Q: The target is an OmpR/PhoB-type domain-containing protein from Sphingomonadales: MLSNHNFIPDVTACFCPNCGCNLRESERLAYGNIVIDERGDLWFEGQPLLLTRCQHLIVEALVRAKGRGLTRSFLATIIGGEIYDQTISKYIQRARDSFRHIEPGFDQITSLRGFGAYRWECRTSL

The starting design is a 65-residue minibinder: NDYSFYLKRRIKRAMMDLTEDFVDELIDILDRMERSGIMSSRAVKIIKNLLEEFYNDSLKFINSL

This is the structural model for those sequences.
């Protein structure tokens, strides 16, 4: 007998149960050529990249998924508010454009056509 | 110095977020007006293009500060 509670990260459920706000529990996330440090600053190929809140949350979720696909519906829940699926596609494209200011050939956010989902493709740093 | 560097980045992020929220809210309103027939698809497309140019120019300016 299992409740459906242990496999799916729930952004609401991931709030610290003790303090309710937990920037101190953010661990450094490193995955190939991208790092999201303990303060939440994003570094791509060693260079700082400043994204809007919505773009940052999407990119962080994709990187944390370590190559697993995330649906537009799931990404909308991470951003919160009244977000439509087509709005997610807009934020994905804006994020791609931002990375391309650092690396014009950036292709690490992949669309999984037919699944309505996206994934981060790992690349090594150079 | 260090604290002014971080304060500057936080202000930039906040301005970029406000800009994105403003543009996206207007796009949502335009979509609703198009669906209800209040505004033509041609007019909506023109205004969306202007909003996207505004978004891109604003972010470029903010990052240059």
């Amino acid at each position: 007998m299992l409740s459906n509670h242990n496999f799916i990260p729930d952004v609401t459920a991931c709030f610290c149960p003790n303090c309710g706000c937990n920037l101190r529990e953010s661990e450094r996330l490193a995955y190939g050529n991208i790092v999201i440090d303990e303060r939440g600053d994003l570094w791509f190929e060693g260079q700082p990249l400043l994204l809007t809140r919505c773009q940052h949350l999407i990119v962080e979720a994709l990187v944390r998924a370590k190559g697993r696909g995330l649906t537009r519906s799931f990404l909308a829940t991470i951003i919160g508010g009244e977000i439509y699926d087509q709005t997610i596609s807009k934020y994905i494209q804006r994020a791609r454009d931002s990375f391309r200011h650092i690396e014009p050939g950036f292709d690490q956010i992949t669309s999984l056509r037919g699944f309505g989902a996206y994934r981060w493709e790992c690349r090594t740093s150079l | 110095n260090d604290y002014s560097f971080y304060l500057k980045r936080r202000i930039k992020r906040a301005m970029m977020d406000l800009t994105e929220d403003f543009v996206d809210e207007l796009i949502d309103i335009l979509d609703r007006m198009e669906r209800s027939g209040i505004m033509s698809s041609r007019a909506v497309k023109i205004i969306k293009n202007l909003l996207e140019e505004f978004y891109n120019d604003s972010l470029k300016f903010i990052n240059s500060l």

Where do they meet?

A: The binder's first helix runs from target Arg39 and Asp41, across the Leu50–Thr52 loop, to basic Lys90 and Arg94. Its second helix also reaches target Arg94. All structures and outcomes here are computed predictions; no binding was measured.

Q: What is your verdict on changing binder tyrosine 6 to histidine, arginine 13 to glutamate and glutamate 20 to isoleucine?

A: Unfavourable; predicted binding falls sharply. The variant has no reliable placement. Originally, Tyr6 touches target Arg39, Arg13 hydrogen-bonds to target Leu51's backbone, and Glu20 bonds with target Thr52, Gln55 and Arg94. Any of the substitutions could be responsible.

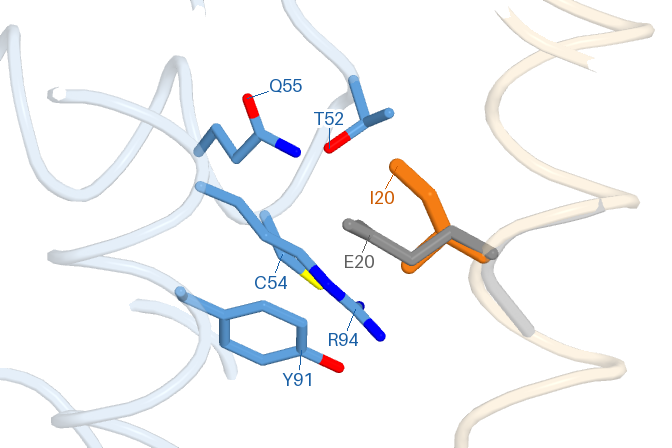
Glutamate 20 (gray) to isoleucine (orange), overlaid on the earlier pose, with target Thr52, Gln55 and Arg94 (blue). Throughout, dashed lines are the polar contacts of just the one model drawn; the discussion ignores those that don't recur across predictions.

Q: Up, down or flat: binding after aspartate 17 to methionine?

A: Far down, in the prediction. Methionine still lies against target Thr52 and Arg53 but loses aspartate's hydrogen bond to the Arg53 backbone, suggesting that bond matters more than added bulk.

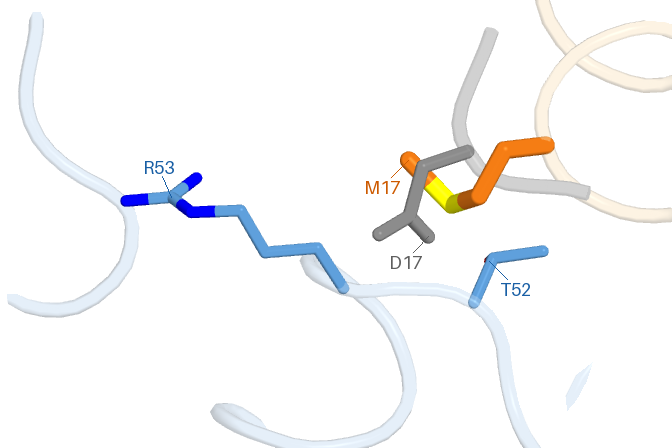
Aspartate 17 to methionine, beside target Thr52 and Arg53.

Q: Which way does affinity shift with lysine 12 to arginine, methionine 16 to phenylalanine and glutamate 52 to aspartate?

A: Downward; predicted affinity drops steeply. The binder shifts, Arg12 only grazes target Leu50, Phe16 loses target Thr52, and Asp52 loses the salt bridge to target Arg94. A rigid ring may fit poorly and a shorter acid may fall short, but neither effect is isolated.

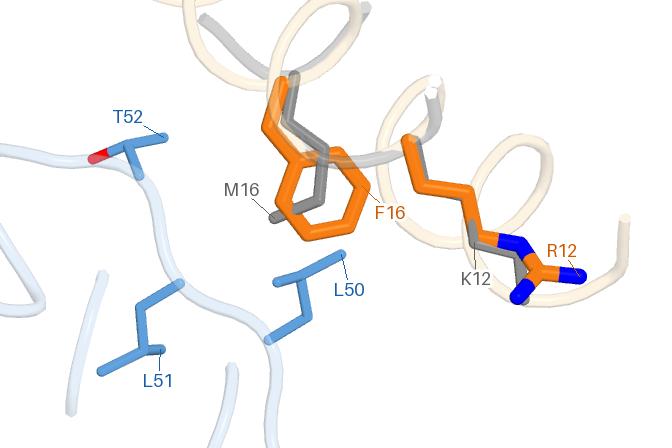
Methionine 16 to phenylalanine and lysine 12 to arginine near target Leu50–Thr52, with the old binder overlaid on the new pose.

Q: How would you judge aspartate 17 to leucine?

A: Unfavourable; modelled binding is much weaker, with no dependable pose. Like methionine, leucine cannot replace aspartate's bond to the target Arg53 backbone, which plausibly explains both results.

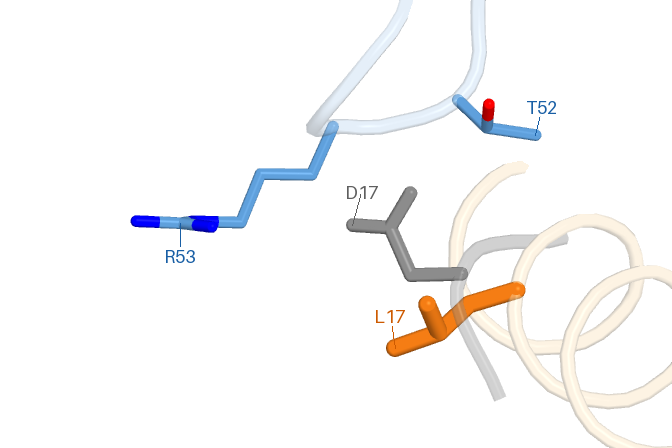
Aspartate 17 to leucine, beside target Thr52 and Arg53.

Q: Up, down or flat after arginine 13 to glutamine, aspartate 17 to glutamate and glutamate 20 to isoleucine?

A: Down, by a large predicted margin. No convincing complex forms. All three original residues hydrogen-bond to the target's Leu51–Gln55 stretch, so changing their reach or chemistry probably disrupts that network.

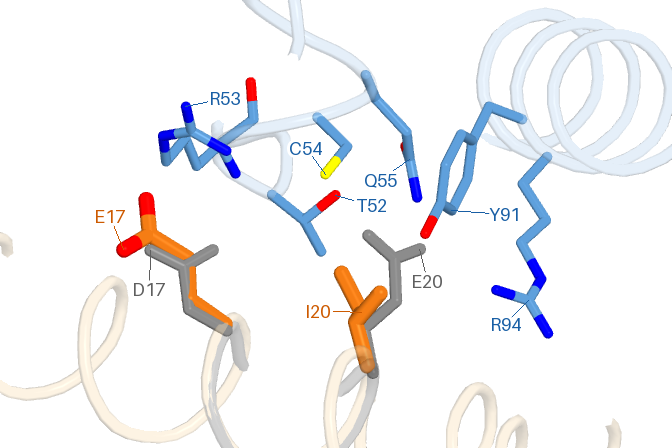
Glutamate 20 to isoleucine and aspartate 17 to glutamate on the earlier pose, near target Thr52, Arg53 and Arg94.

Q: Predict the direction for arginine 9 to asparagine, lysine 12 to histidine and glutamate 20 to threonine.

A: Downward; expected affinity is far lower, and the placement is uncertain. Asparagine lacks the charge that pairs Arg9 with target Asp41, histidine may miss target Leu50, and threonine cannot form Glu20's salt bridge to target Arg94. Their individual shares are unknown.

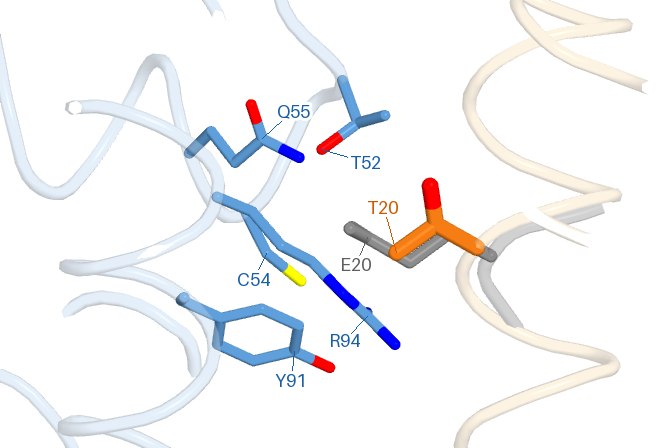
Glutamate 20 to threonine on the earlier pose, near target Thr52, Gln55 and Arg94.

Q: What verdict does isoleucine 27 to glutamate get?

A: Favourable; predicted binding goes up. Isoleucine merely brushes target Arg94, whereas glutamate forms salt bridges with both it and target Lys90. This basic patch appears to welcome another acid. The variant becomes the running best, carrying Glu27 forward.

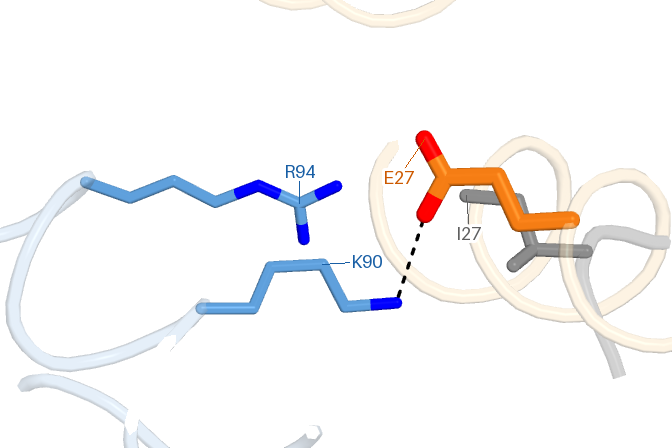
Isoleucine 27 to glutamate, beside target Lys90 and Arg94.

Q: Is binding up, down or flat after tyrosine 6 to glutamate?

A: About flat, as modelled. Tyrosine's packing and hydrogen bond with target Arg39 give way to a salt bridge, apparently an even trade. Tyr6 stays.

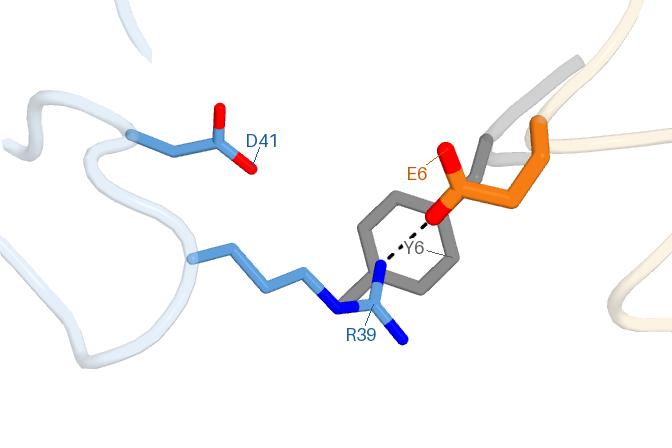
Tyrosine 6 to glutamate, near target Arg39 and Asp41.

Q: Where does affinity go with glutamate 20 to aspartate, glutamate 27 to aspartate and asparagine 63 to aspartate?

A: Sharply downward, the prediction says. No trustworthy pose emerges. Positions 20 and 27 keep their charge, so lost reach toward target Arg94 is a plausible cause, although the new charge at 63, near target Leu50, could contribute.

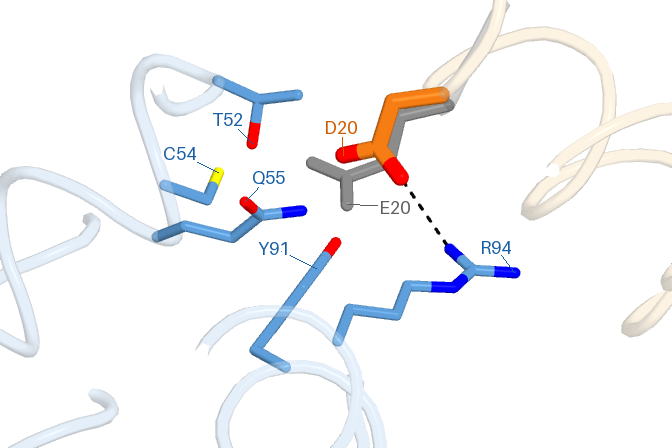
Glutamate 20 to aspartate, near target Thr52, Gln55 and Arg94.

Q: Your verdict on asparagine 56 to serine?

A: Neutral; computed binding hardly moves. Asparagine only skims target Asp97, and serine makes no lasting contact, so little seems at stake. The running best is unchanged.

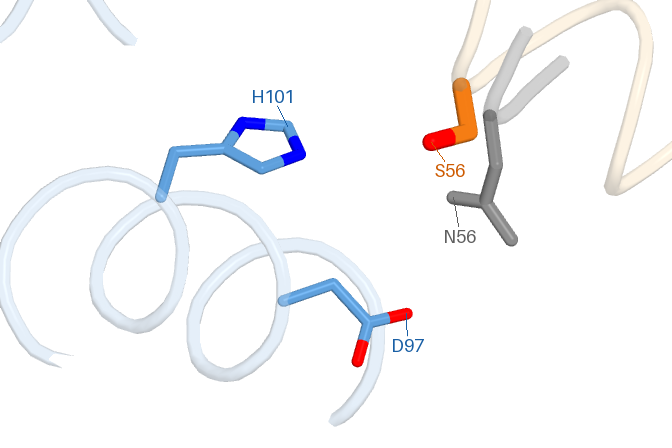
Asparagine 56 to serine, near target Asp97 and His101.

Q: Up, down or flat with arginine 13 to lysine, methionine 16 to isoleucine and tyrosine 55 to glutamine?

A: Down; predicted binding is far weaker, with no settled placement. Lysine may not reproduce Arg13's hydrogen bonds to target Leu51 and His56, isoleucine branches close to the backbone, and glutamine lacks the ring that rests against target Arg94. Any of these might matter.

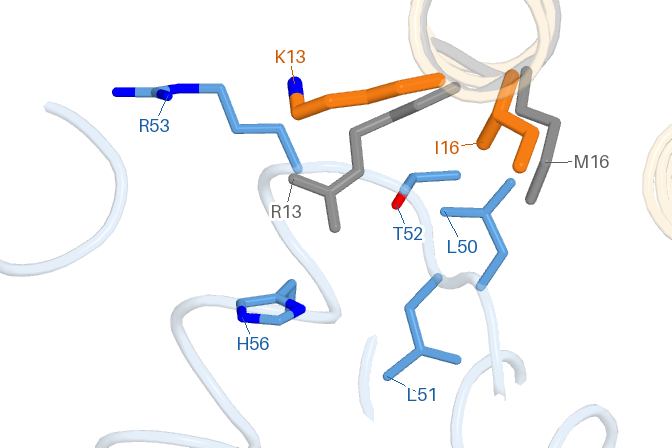
Arginine 13 to lysine and methionine 16 to isoleucine on the earlier pose, near target Leu50–Arg53 and His56.

Q: Predict the shift for methionine 16 to glutamate, tyrosine 55 to phenylalanine and asparagine 56 to serine.

A: Downward; modelled affinity drops greatly, and the pose is unresolved. Ser56 alone is neutral, so suspicion falls on placing a charge against target Leu50 and Leu51, or removing the hydroxyl that bonds to target Gln55.

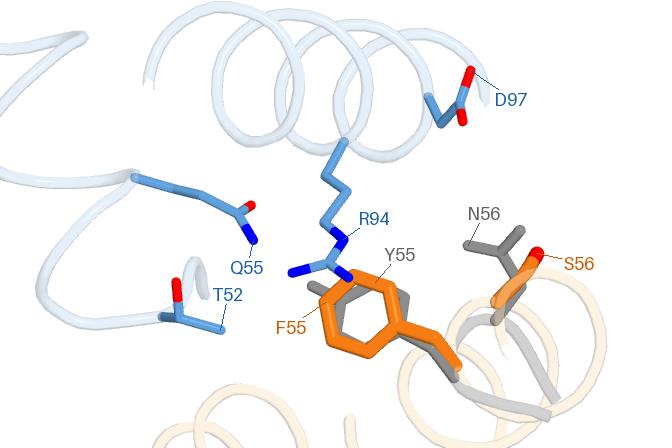
Tyrosine 55 to phenylalanine and asparagine 56 to serine on the earlier pose, near target Gln55, Arg94 and Asp97.

Q: How do you rate lysine 60 to alanine?

A: Neutral; expected binding is about the same. Neither side chain consistently reaches the target in this pose, which probably explains it. Lys60 stays.

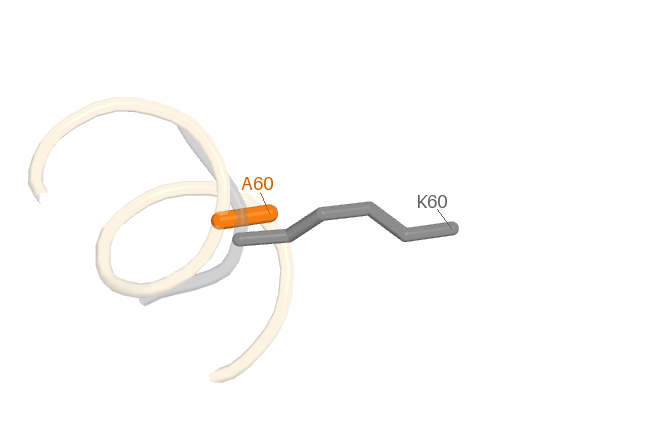
Lysine 60 to alanine, with no target residue close enough to draw.

Q: Up, down or flat after phenylalanine 5 to tyrosine, methionine 16 to leucine and asparagine 56 to serine?

A: Up, in the prediction. The pose shifts. Where phenylalanine had no stable contact, Tyr5 leans on target Arg39 and hydrogen-bonds to target Asp41. Leu16 keeps methionine's contacts with target Leu50–Thr52, and Ser56 now bonds to target His101. Binder Arg9 also gains a bond to target Arg39's backbone. Serine alone is neutral, so the gain presumably needs at least one of the other substitutions. All three join the running best.

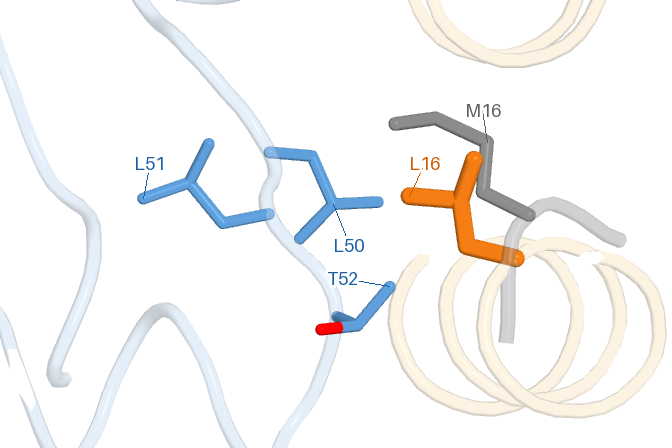
Methionine 16 to leucine, beside target Leu50, Leu51 and Thr52.

Q: Which direction for aspartate 2 to arginine, lysine 12 to glutamate and leucine 59 to isoleucine?

A: Downward; predicted affinity drops. Asp2's salt bridge to target Arg39 disappears, along with Tyr5's contacts, perhaps because arginine repels arginine. Positions 12 and 59 also loosen from target Leu50 and Ser98, respectively, so the cause may be shared.

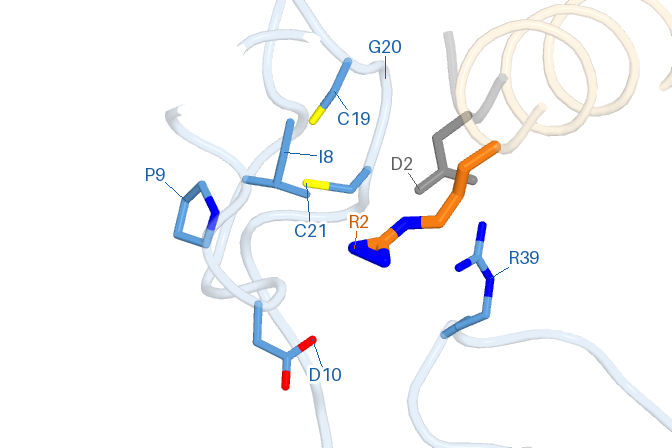
Aspartate 2 to arginine, near target Cys19 and Arg39.

Q: What is the verdict on glutamate 20 to leucine?

A: Unfavourable; computed binding falls heavily. Leucine touches target Thr52 and Arg94 but forfeits the hydrogen bonds and salt bridge. Binder Asp24 also loses its bond to target Tyr91, and Glu27 its bridge to target Lys90. This lone substitution suggests Glu20 anchors the polar network.

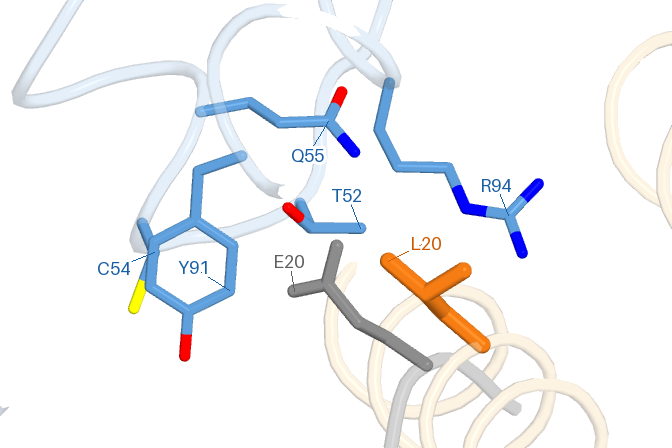
Glutamate 20 to leucine, near target Thr52, Gln55, Tyr91 and Arg94.

Q: Up, down or flat with leucine 16 to valine, glutamate 20 to aspartate and lysine 60 to leucine?

A: Far down, as predicted, and without a credible pose. Valine and aspartate may be too short for their target partners around Thr52, while Lys60 now touches target His101 in the running best, so replacing it could also cost something.

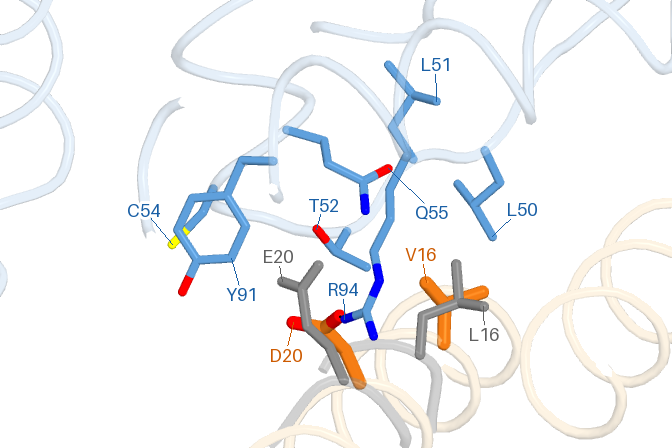
Glutamate 20 to aspartate and leucine 16 to valine, near target Leu50, Thr52 and Arg94.

Q: Predict the direction for asparagine 49 to aspartate.

A: Neither; expected affinity is essentially unchanged. Neither residue holds a target contact, and binder Leu16 slips off target Thr52 at no evident cost. Asn49 stays.

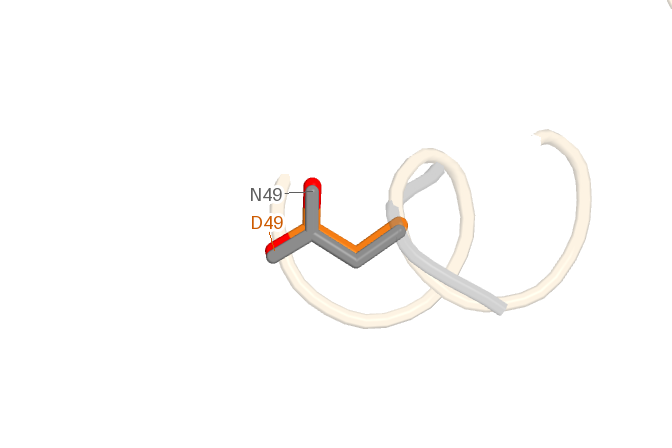
Asparagine 49 to aspartate, with no target residue close enough to draw.

Q: Which design is best overall?

A: The predictions favour the one combining phenylalanine 5 to tyrosine, methionine 16 to leucine, isoleucine 27 to glutamate and asparagine 56 to serine: NDYSYYLKRRIKRAMLDLTEDFVDELEDILDRMERSGIMSSRAVKIIKNLLEEFYSDSLKFINSL

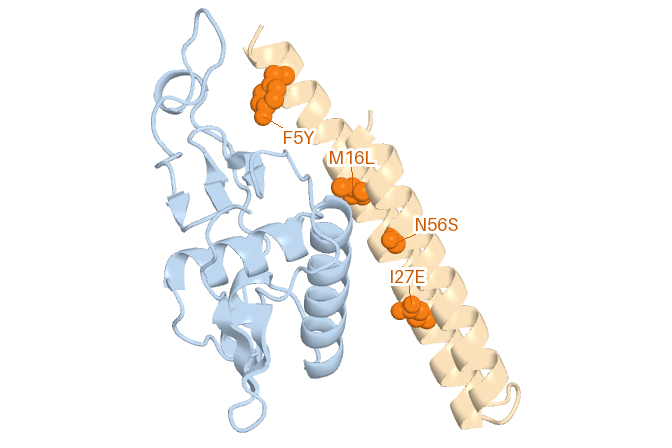
The final complex, target pale blue and binder pale orange, with side chains changed from the start as orange spheres.

Q: What does this target want from a binder?

A: The predictions favour acids at binder positions 20, 24, 27 and 52, facing the target's Lys90–Arg94 patch, and Asp17 bonding to target Arg53's backbone. Single substitutions give the clearest support for Asp17, Glu20 and Glu27.

Along the target's Leu50–Gln55 stretch, they favour binder Arg13, Tyr55, and leucine or methionine at 16. Binder Asp2, Tyr5 and Arg9 complement target Arg39 and Asp41. These preferences are less certain, resting on contacts and combined substitutions.

Above all, the predictions argue against hydrophobic replacements at 17 or 20. Shortening the interface glutamates also looks risky, even when their charge is kept.